Side-chain replacements in a nanobody against Mis18-alpha

The target is the Mis18 domain of Mis18-alpha from Otolemur garnettii: PLVFLCSGCRRPLGDSLSWVTNQEDTNCILLRSVSCNVSVDKEQKLSKREKENGCILETLYCAGCSLNLGYVYRCTPRDLDSKRDLFCLSVEAIESYIL

The starting binder is a 126-residue nanobody (VHH): QVQLVESGGGLVQPGGSLRLSCVASGFTSGGELILDYGWFRQAPGKEREGLSRIDAGRSGRTSYSDSVKGRFTISRDNAKNTVYLQMNSLKPEDTAVYYCARRTYDLRSGEEYYYWGQGTQVTVSS

Here is the predicted structure of the unmutated complex.
């Protein structure tokens, strides 16, 4: 399995056991869960992506260094319900280590 | 399919410089994650030698073998899907076929593997 580390401060953010899928058009991975080093900004935002019309997001940041990590899906239309409460981590914001 | 194509090799005099490029193209399945890129070389009759690597993440953390540290610099341009090797102060013993590699992890199977280019010849000779 992989451990995902913050690229800014190398704190562990999660692992591949919670991996659901890759989202290639936004260059991110979707995880079912993340570590306590991932903080959520509760200010909700509408997704600007045409494919995600109607999705409400909350921004993720590293609790240790404040690096923007991506977002979590909070409200989704019915055809996107599979994404609800999944954590979208930007591939560029992480470094991966094989255990 | 993923393809890596090296370019920039050739004949150069001792003390000279070359810049190698490695362009990645093709489409992967949705379950792969790139871990890093690397440069390797193989001279006739010798085993393939790892030279340098660069992490795929934003930090771009690098490392180098002792044989090239201080002379070679790895870098990448994410917008162009390209990895570079700047080679300075070249010596005859740097003569080899140079390969780029992309180390990949398949998140579905849990398997690590590499994609390799076909190589580009570098010859350092007076």

Numbering is sequential along each chain and follows no antibody scheme. The site has a hydrophobic part, where target Leu2, Trp19, Val91 and Ile98 meet CDR1 and CDR3, and a polar part, where target Arg10, Glu92 and Glu95 face CDR2. The CDR1 backbone also hydrogen-bonds to target Asn22.

All structures and outcomes here are computed predictions, untested at the bench. Each variant is built on the best design so far, called the reference, and compared with it.

G30S replaces a CDR1 glycine whose backbone hydrogen-bonds to target Asn22. Once it is introduced, the predicted interaction is essentially unaltered. Ser30 has no stable contact, but others appear, including a hydrogen bond from binder Thr28 to target Glu24. Gains and losses may cancel, and the starting design remains the reference.

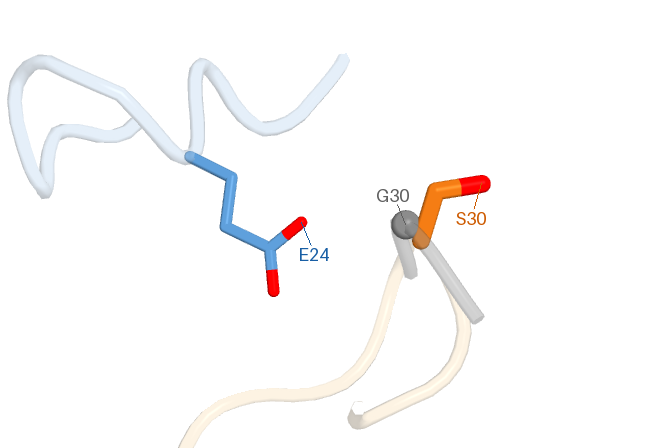
G30S is shown with the old residue in gray, the new one in orange and target Glu24 in blue. Only one of the repeated predictions is pictured each time, with dashes for its possible hydrogen bonds; the text counts only contacts that most of the models share.

G31S/D55N changes a CDR1 glycine that grazes target Trp19 and Asn22, and a CDR2 aspartate close to the like-charged target Glu95. Computationally, this binder compares favorably with the reference and takes its place. Ser31 rests against Trp19, while Asn55 only brushes Glu95. Added packing and relief of charge repulsion are both plausible causes, but this variant cannot separate them.

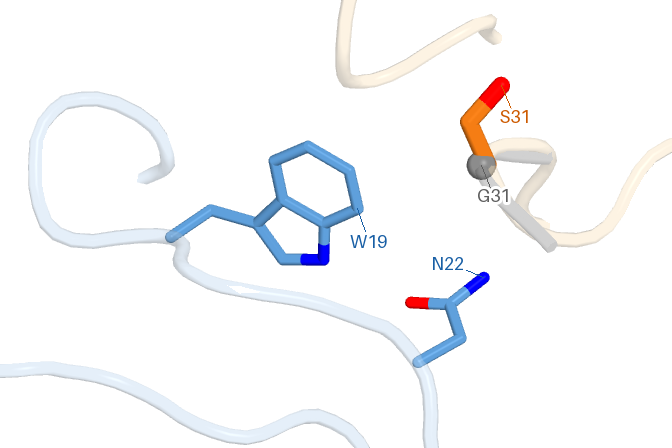
G31S is shown with target Trp19 and Asn22.

S109G removes a CDR3 side chain with no lasting target contact. When you put it into the binder, predicted affinity holds. Gly109 makes no stable contact either, which probably explains the indifference, and the serine stays.

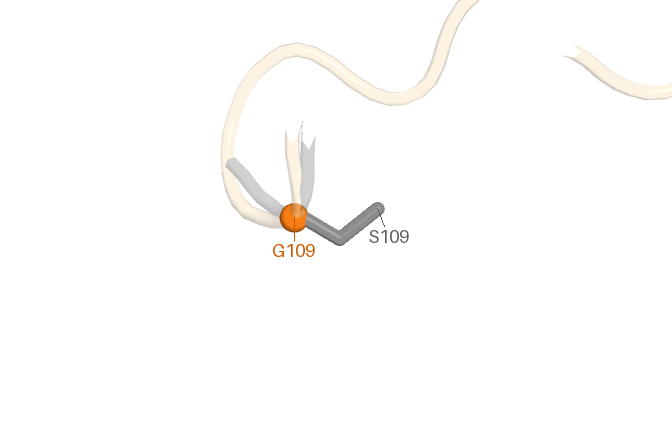
S109G is shown, with no target residue near enough to draw.

R108L swaps out a CDR3 arginine lying against target Trp19. The modelled result is a binder likely on par with the reference. Leu108 hardly reaches the ring, suggesting that this particular contact contributes little. Arg108 is retained.

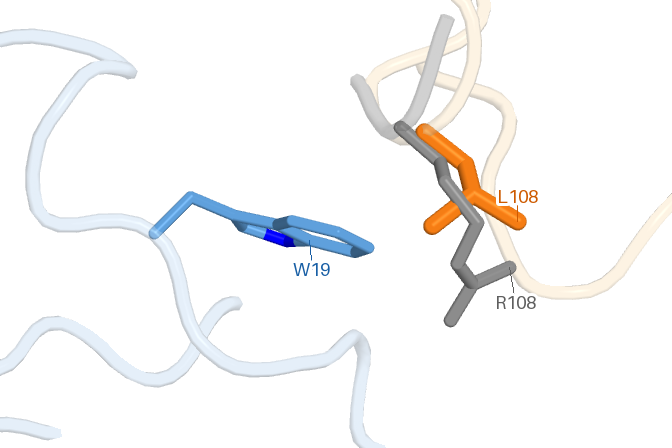
R108L is shown beside target Trp19.

S31T adds a methyl group to the serine resting on target Trp19. With it in place, the binder is predicted to outbind the reference slightly. Thr31 keeps the same partner, and its extra carbon may cover the indole a little better. This variant becomes the reference.

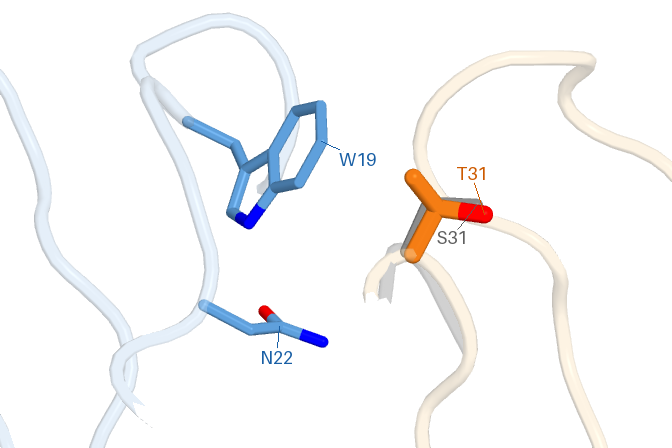
S31T is shown with target Trp19 and Asn22.

N55G removes an asparagine that now hydrogen-bonds to target Tyr97. In this mutant, computed binding is preserved. Gly55 loses touch with the target and binder Arg58 leaves target Glu92, but binder Arg58 and Ser59 form hydrogen bonds to target Ser7. CDR2 seems to find an equivalent arrangement, and Asn55 stays.

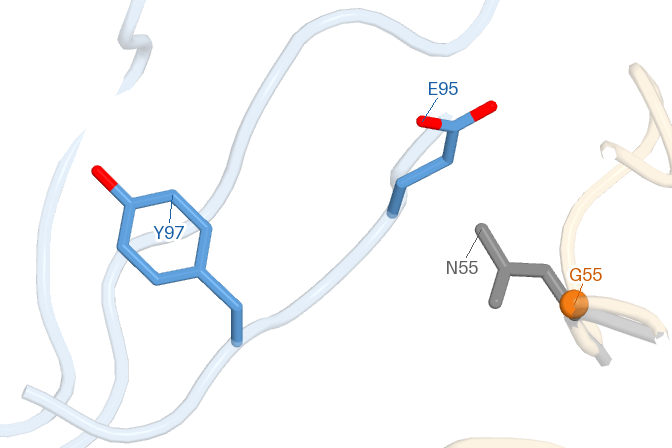
N55G is shown with target Glu95 and Tyr97.

R108L returns on the Thr31 background, where the arginine still lies on target Trp19. Once it is introduced, the modelled interaction persists at about the same strength. This time Leu108 sits against the ring and binder Leu107 reaches target Leu2, yet the added contact brings no clear benefit. The reference is unchanged.

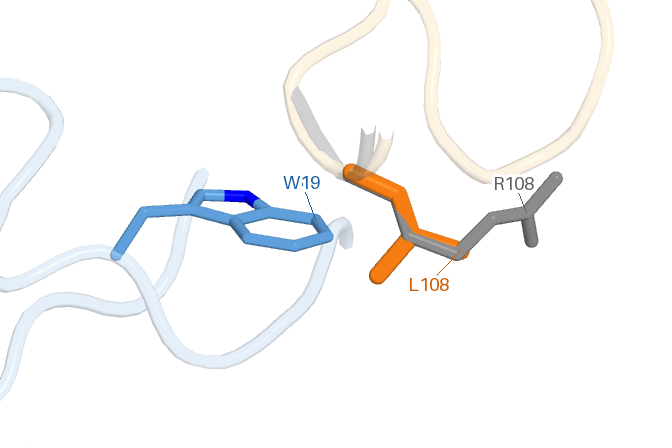
R108L is shown next to target Trp19.

S59Y replaces a CDR2 serine that touches target Ser7 and hydrogen-bonds to target Glu95. Computationally, the variant binds comparably to the reference and is set aside. Tyr59 trades the Glu95 bond for one from its backbone to Ser7. Binder Arg61 gains bonds to the backbone of target Ser7 and Gly8, while binder Arg58 loses its bond to target Glu92, apparently an even exchange.

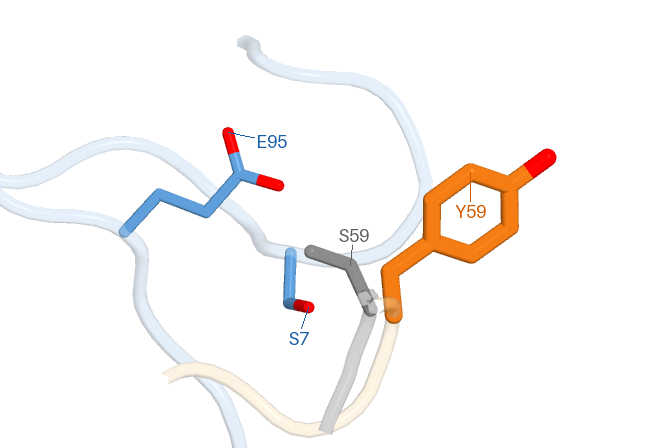
S59Y is shown with target Ser7 and Glu95.

L35N puts an amide in place of a CDR1 leucine nestled against target Leu2, Ser96 and Ile98. When you make this replacement, predicted affinity falls sharply. Asn35 merely skims Ser96, and CDR2 loses its bonds to target Tyr97 and Glu92, despite some new packing elsewhere. A polar group probably cannot stand in for leucine on these largely hydrophobic strand residues, so Leu35 stays.

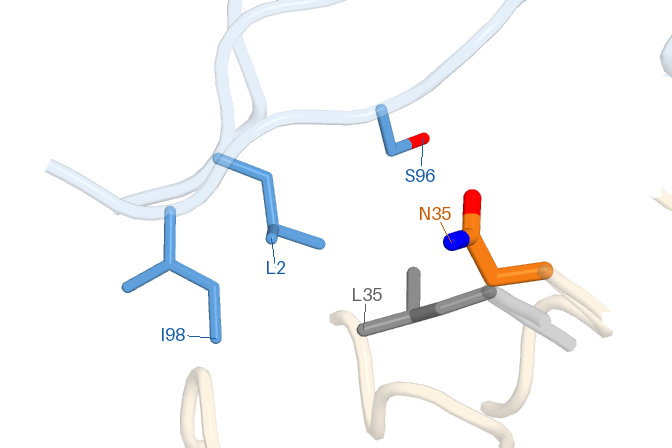
L35N is shown with target Leu2, Ser96 and Ile98.

T28Y enlarges a CDR1 residue in marginal contact with target Glu24. The prediction is a binder likely level with the reference. Tyr28 only grazes target Asn22 and Glu24, although the backbone of binder Gly30 gains a bond to Glu24. The position looks peripheral, and the threonine is kept.

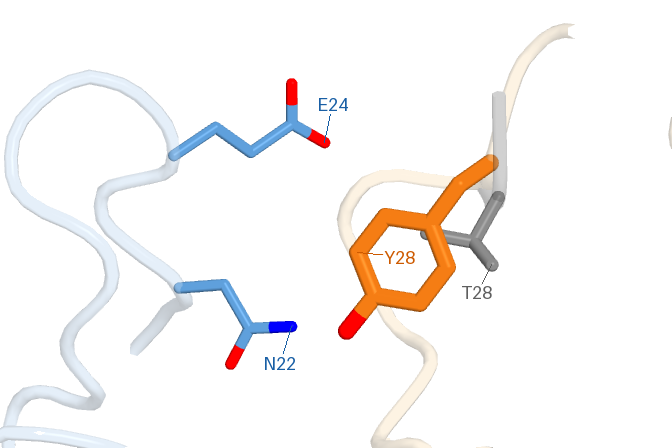
T28Y is shown with target Asn22 and Glu24.

G57S gives a side chain to a CDR2 glycine that lightly touches target Val91, Glu92 and Ile94. With it in place, the binder is expected to outbind the reference, and it is carried forward. Binder Ser57 and Asn55 both settle against target Glu95, while the hydrogen bonds from Asn55 to target Tyr97 and from binder Arg58 to Glu92 drop out. A closer fit around Glu95, or a less flexible loop, may outweigh those losses.

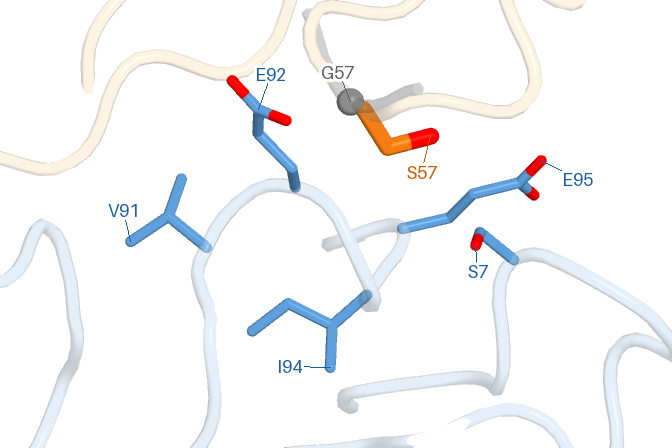
G57S is shown with target Ser7, Val91, Glu92, Ile94 and Glu95.

T31S/E32G trims both the threonine on target Trp19 and a glutamate whose backbone bonds to target Asn22. In the double mutant, predicted binding is preserved. Both contacts survive, as makes sense for a bond that needs no side chain. The earlier edge for threonine may be too small to show or may be offset by E32G. Neither replacement is kept.

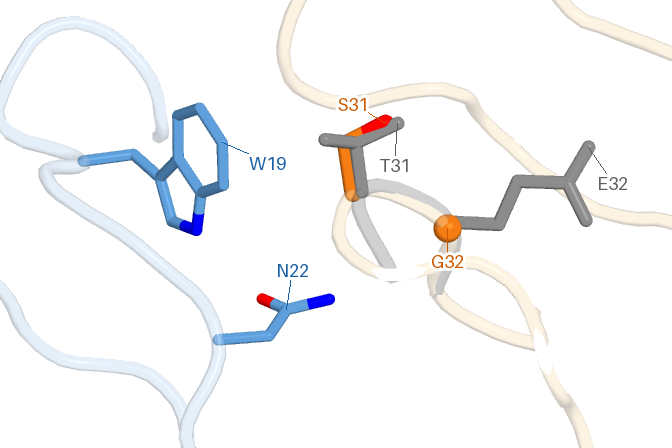
T31S/E32G is shown with target Trp19 and Asn22.

L107I reshapes a CDR3 leucine that leans on target Trp19. Once it is introduced, the computed interaction stays about as strong. Ile107 keeps Trp19 and also meets target Leu2, so either aliphatic shape seems to serve. The reference keeps leucine.

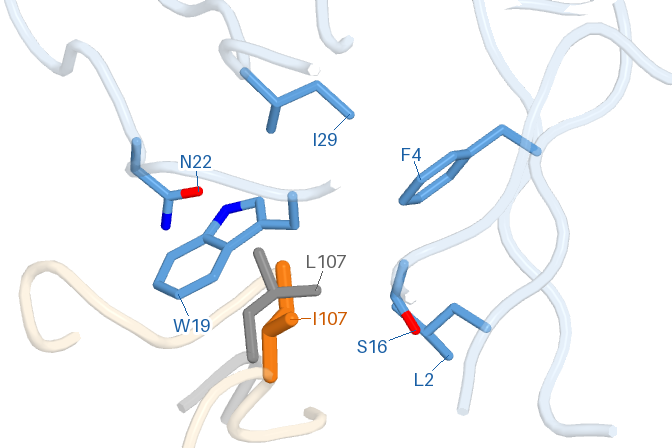
L107I is shown among target Leu2, Phe4, Ser16, Trp19, Asn22 and Ile29.

S59L/R103W replaces the serine that touches target Ser7 and hydrogen-bonds to target Glu95, plus a CDR3 arginine that just reaches target Ile98. Computationally, this binder compares unfavorably with the reference and is dropped. Trp103 lies against Ile98, but Leu59 retains only Ser7. Binder Ser57 also comes off Glu95, and binder Leu35 off target Ser96. A disturbed fit around Glu95 could contribute, though neither replacement can be blamed alone.

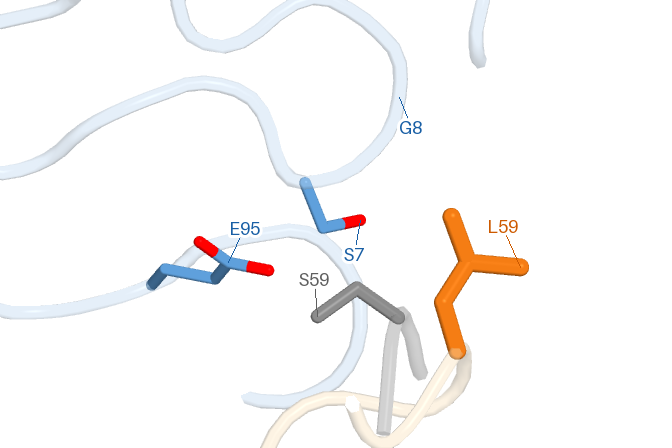
S59L is shown with target Ser7, Gly8 and Glu95.

R61W replaces a CDR2 arginine that salt-bridges to target Glu95 while pressing against the like-charged target Arg10. When you put it into the binder, modelled affinity falls. Trp61 still contacts Arg10, but the bridge is gone and binder Asn55 slips off Glu95. The attraction is apparently worth more than the repulsion costs, so Arg61 stays.

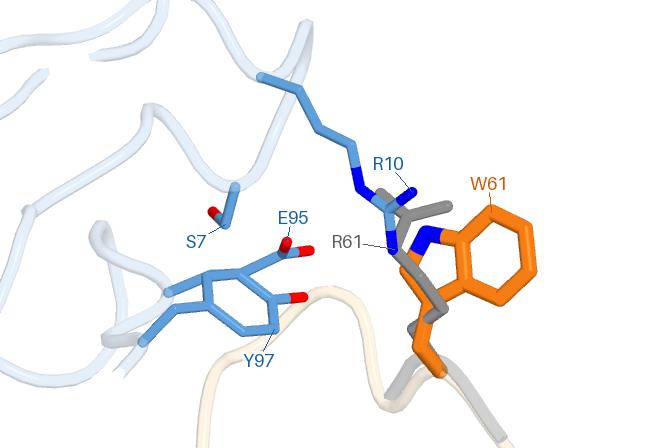
R61W is shown with target Ser7, Arg10, Glu95 and Tyr97.

G30S/N55G changes the glycine bonded to target Asn22 and the asparagine now resting on target Glu95. The prediction is a poorer binder than the reference, and the pair is discarded. Ser30 keeps the backbone bond, but Gly55 has no stable contact and binder Ser57 loses Glu95. Each replacement is tolerated on an earlier background, so Asn55 may matter more once Ser57 is present.

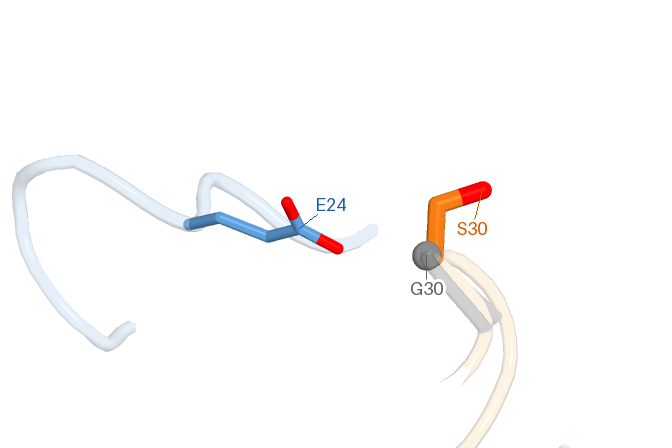
G30S, from G30S/N55G, is shown with target Glu24.

S59T branches the serine that contacts target Ser7 and hydrogen-bonds to target Glu95. With it in place, the modelled binder appears to match the reference. Binder Thr59 and Ser57 both let go of Glu95, but Thr59 bonds to the Ser7 backbone, which may compensate. Tyrosine here also finds a bond to Ser7, whereas leucine does not. Ser59 is retained.

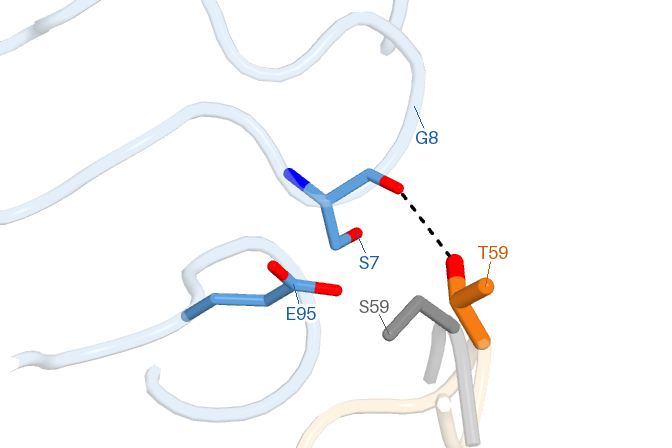
S59T is shown with target Ser7, Gly8 and Glu95.

G30K puts a long, positive side chain where glycine bonds through its backbone to target Asn22. In this mutant, expected binding is preserved. Lys30 keeps that bond and forms no stable salt bridge with nearby target Glu24, so the charge seems to go unused. Glycine stays.

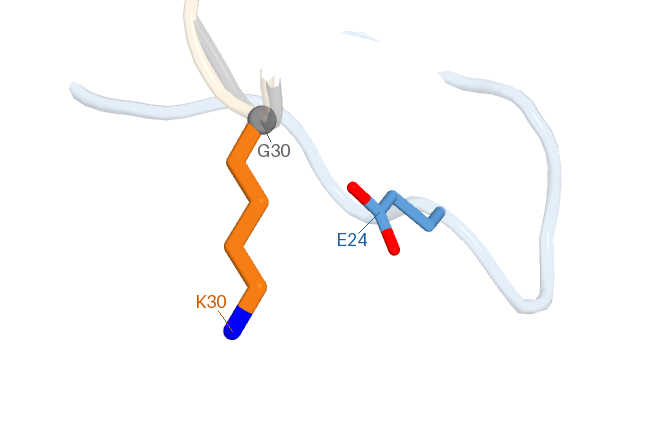
G30K is shown with target Glu24.

G30S now comes alone on the current reference, again at the glycine bonded to target Asn22. Once it is introduced, the predicted interaction is about the same, and the reference stands. Ser30 maintains the backbone bond. This points to N55G, alone or in combination, as the source of the loss in G30S/N55G.

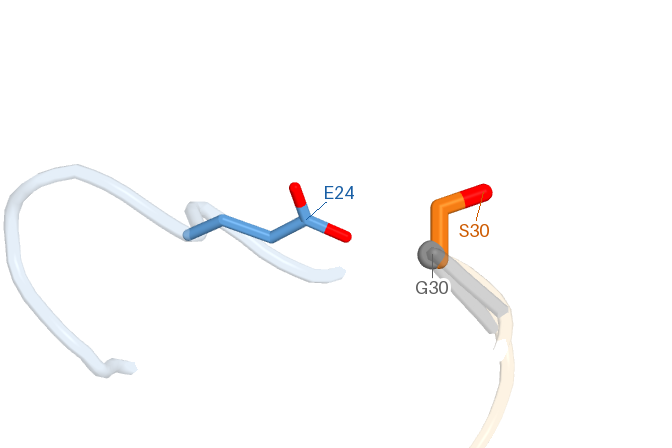
G30S is shown near target Glu24.

The best design overall carries G31T/D55N/G57S. It has a confidently modelled interface and is predicted to bind far better than the start: QVQLVESGGGLVQPGGSLRLSCVASGFTSGTELILDYGWFRQAPGKEREGLSRINASRSGRTSYSDSVKGRFTISRDNAKNTVYLQMNSLKPEDTAVYYCARRTYDLRSGEEYYYWGQGTQVTVSS

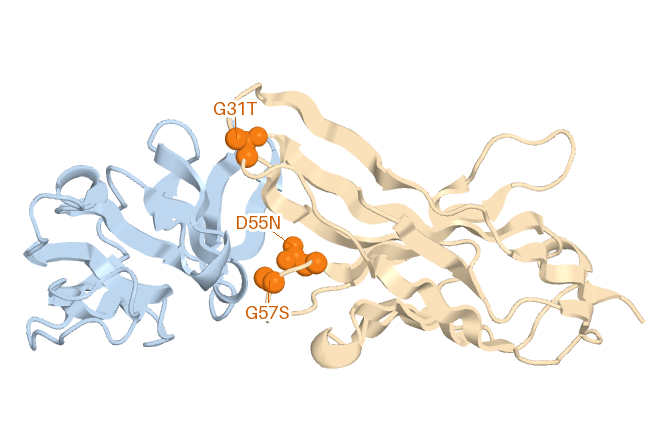
The final complex is shown with the target in pale blue, the binder in pale orange and the G31T/D55N/G57S side chains as orange spheres.

On the hydrophobic part of this target, the predictions favor keeping binder Leu35 against target Leu2, Ser96 and Ile98, with binder Tyr105 and Glu112 also on Ile98 and binder Leu33 on target Val91. Target Trp19 is suited by a small side chain at binder position 31, with threonine slightly ahead of serine, and by an aliphatic one at 107. Binder positions 30 and 32 hold target Asn22 through their backbones, so their side chains seem to matter little.

On the polar part, the predictions favor surrounding target Glu95 with the binder's small, neutral, polar Asn55, Ser57 and Ser59, plus Arg61 for the salt bridge. Position 59 tolerates alternatives that still make a hydrogen bond. The predictions argue against a polar residue at binder position 35, against giving up Arg61 and, less certainly, against an acid at 55 or a glycine there alongside Ser57. The replacements tried at binder positions 28, 30, 107, 108 and 109 offer no predicted gain, even when they add contacts.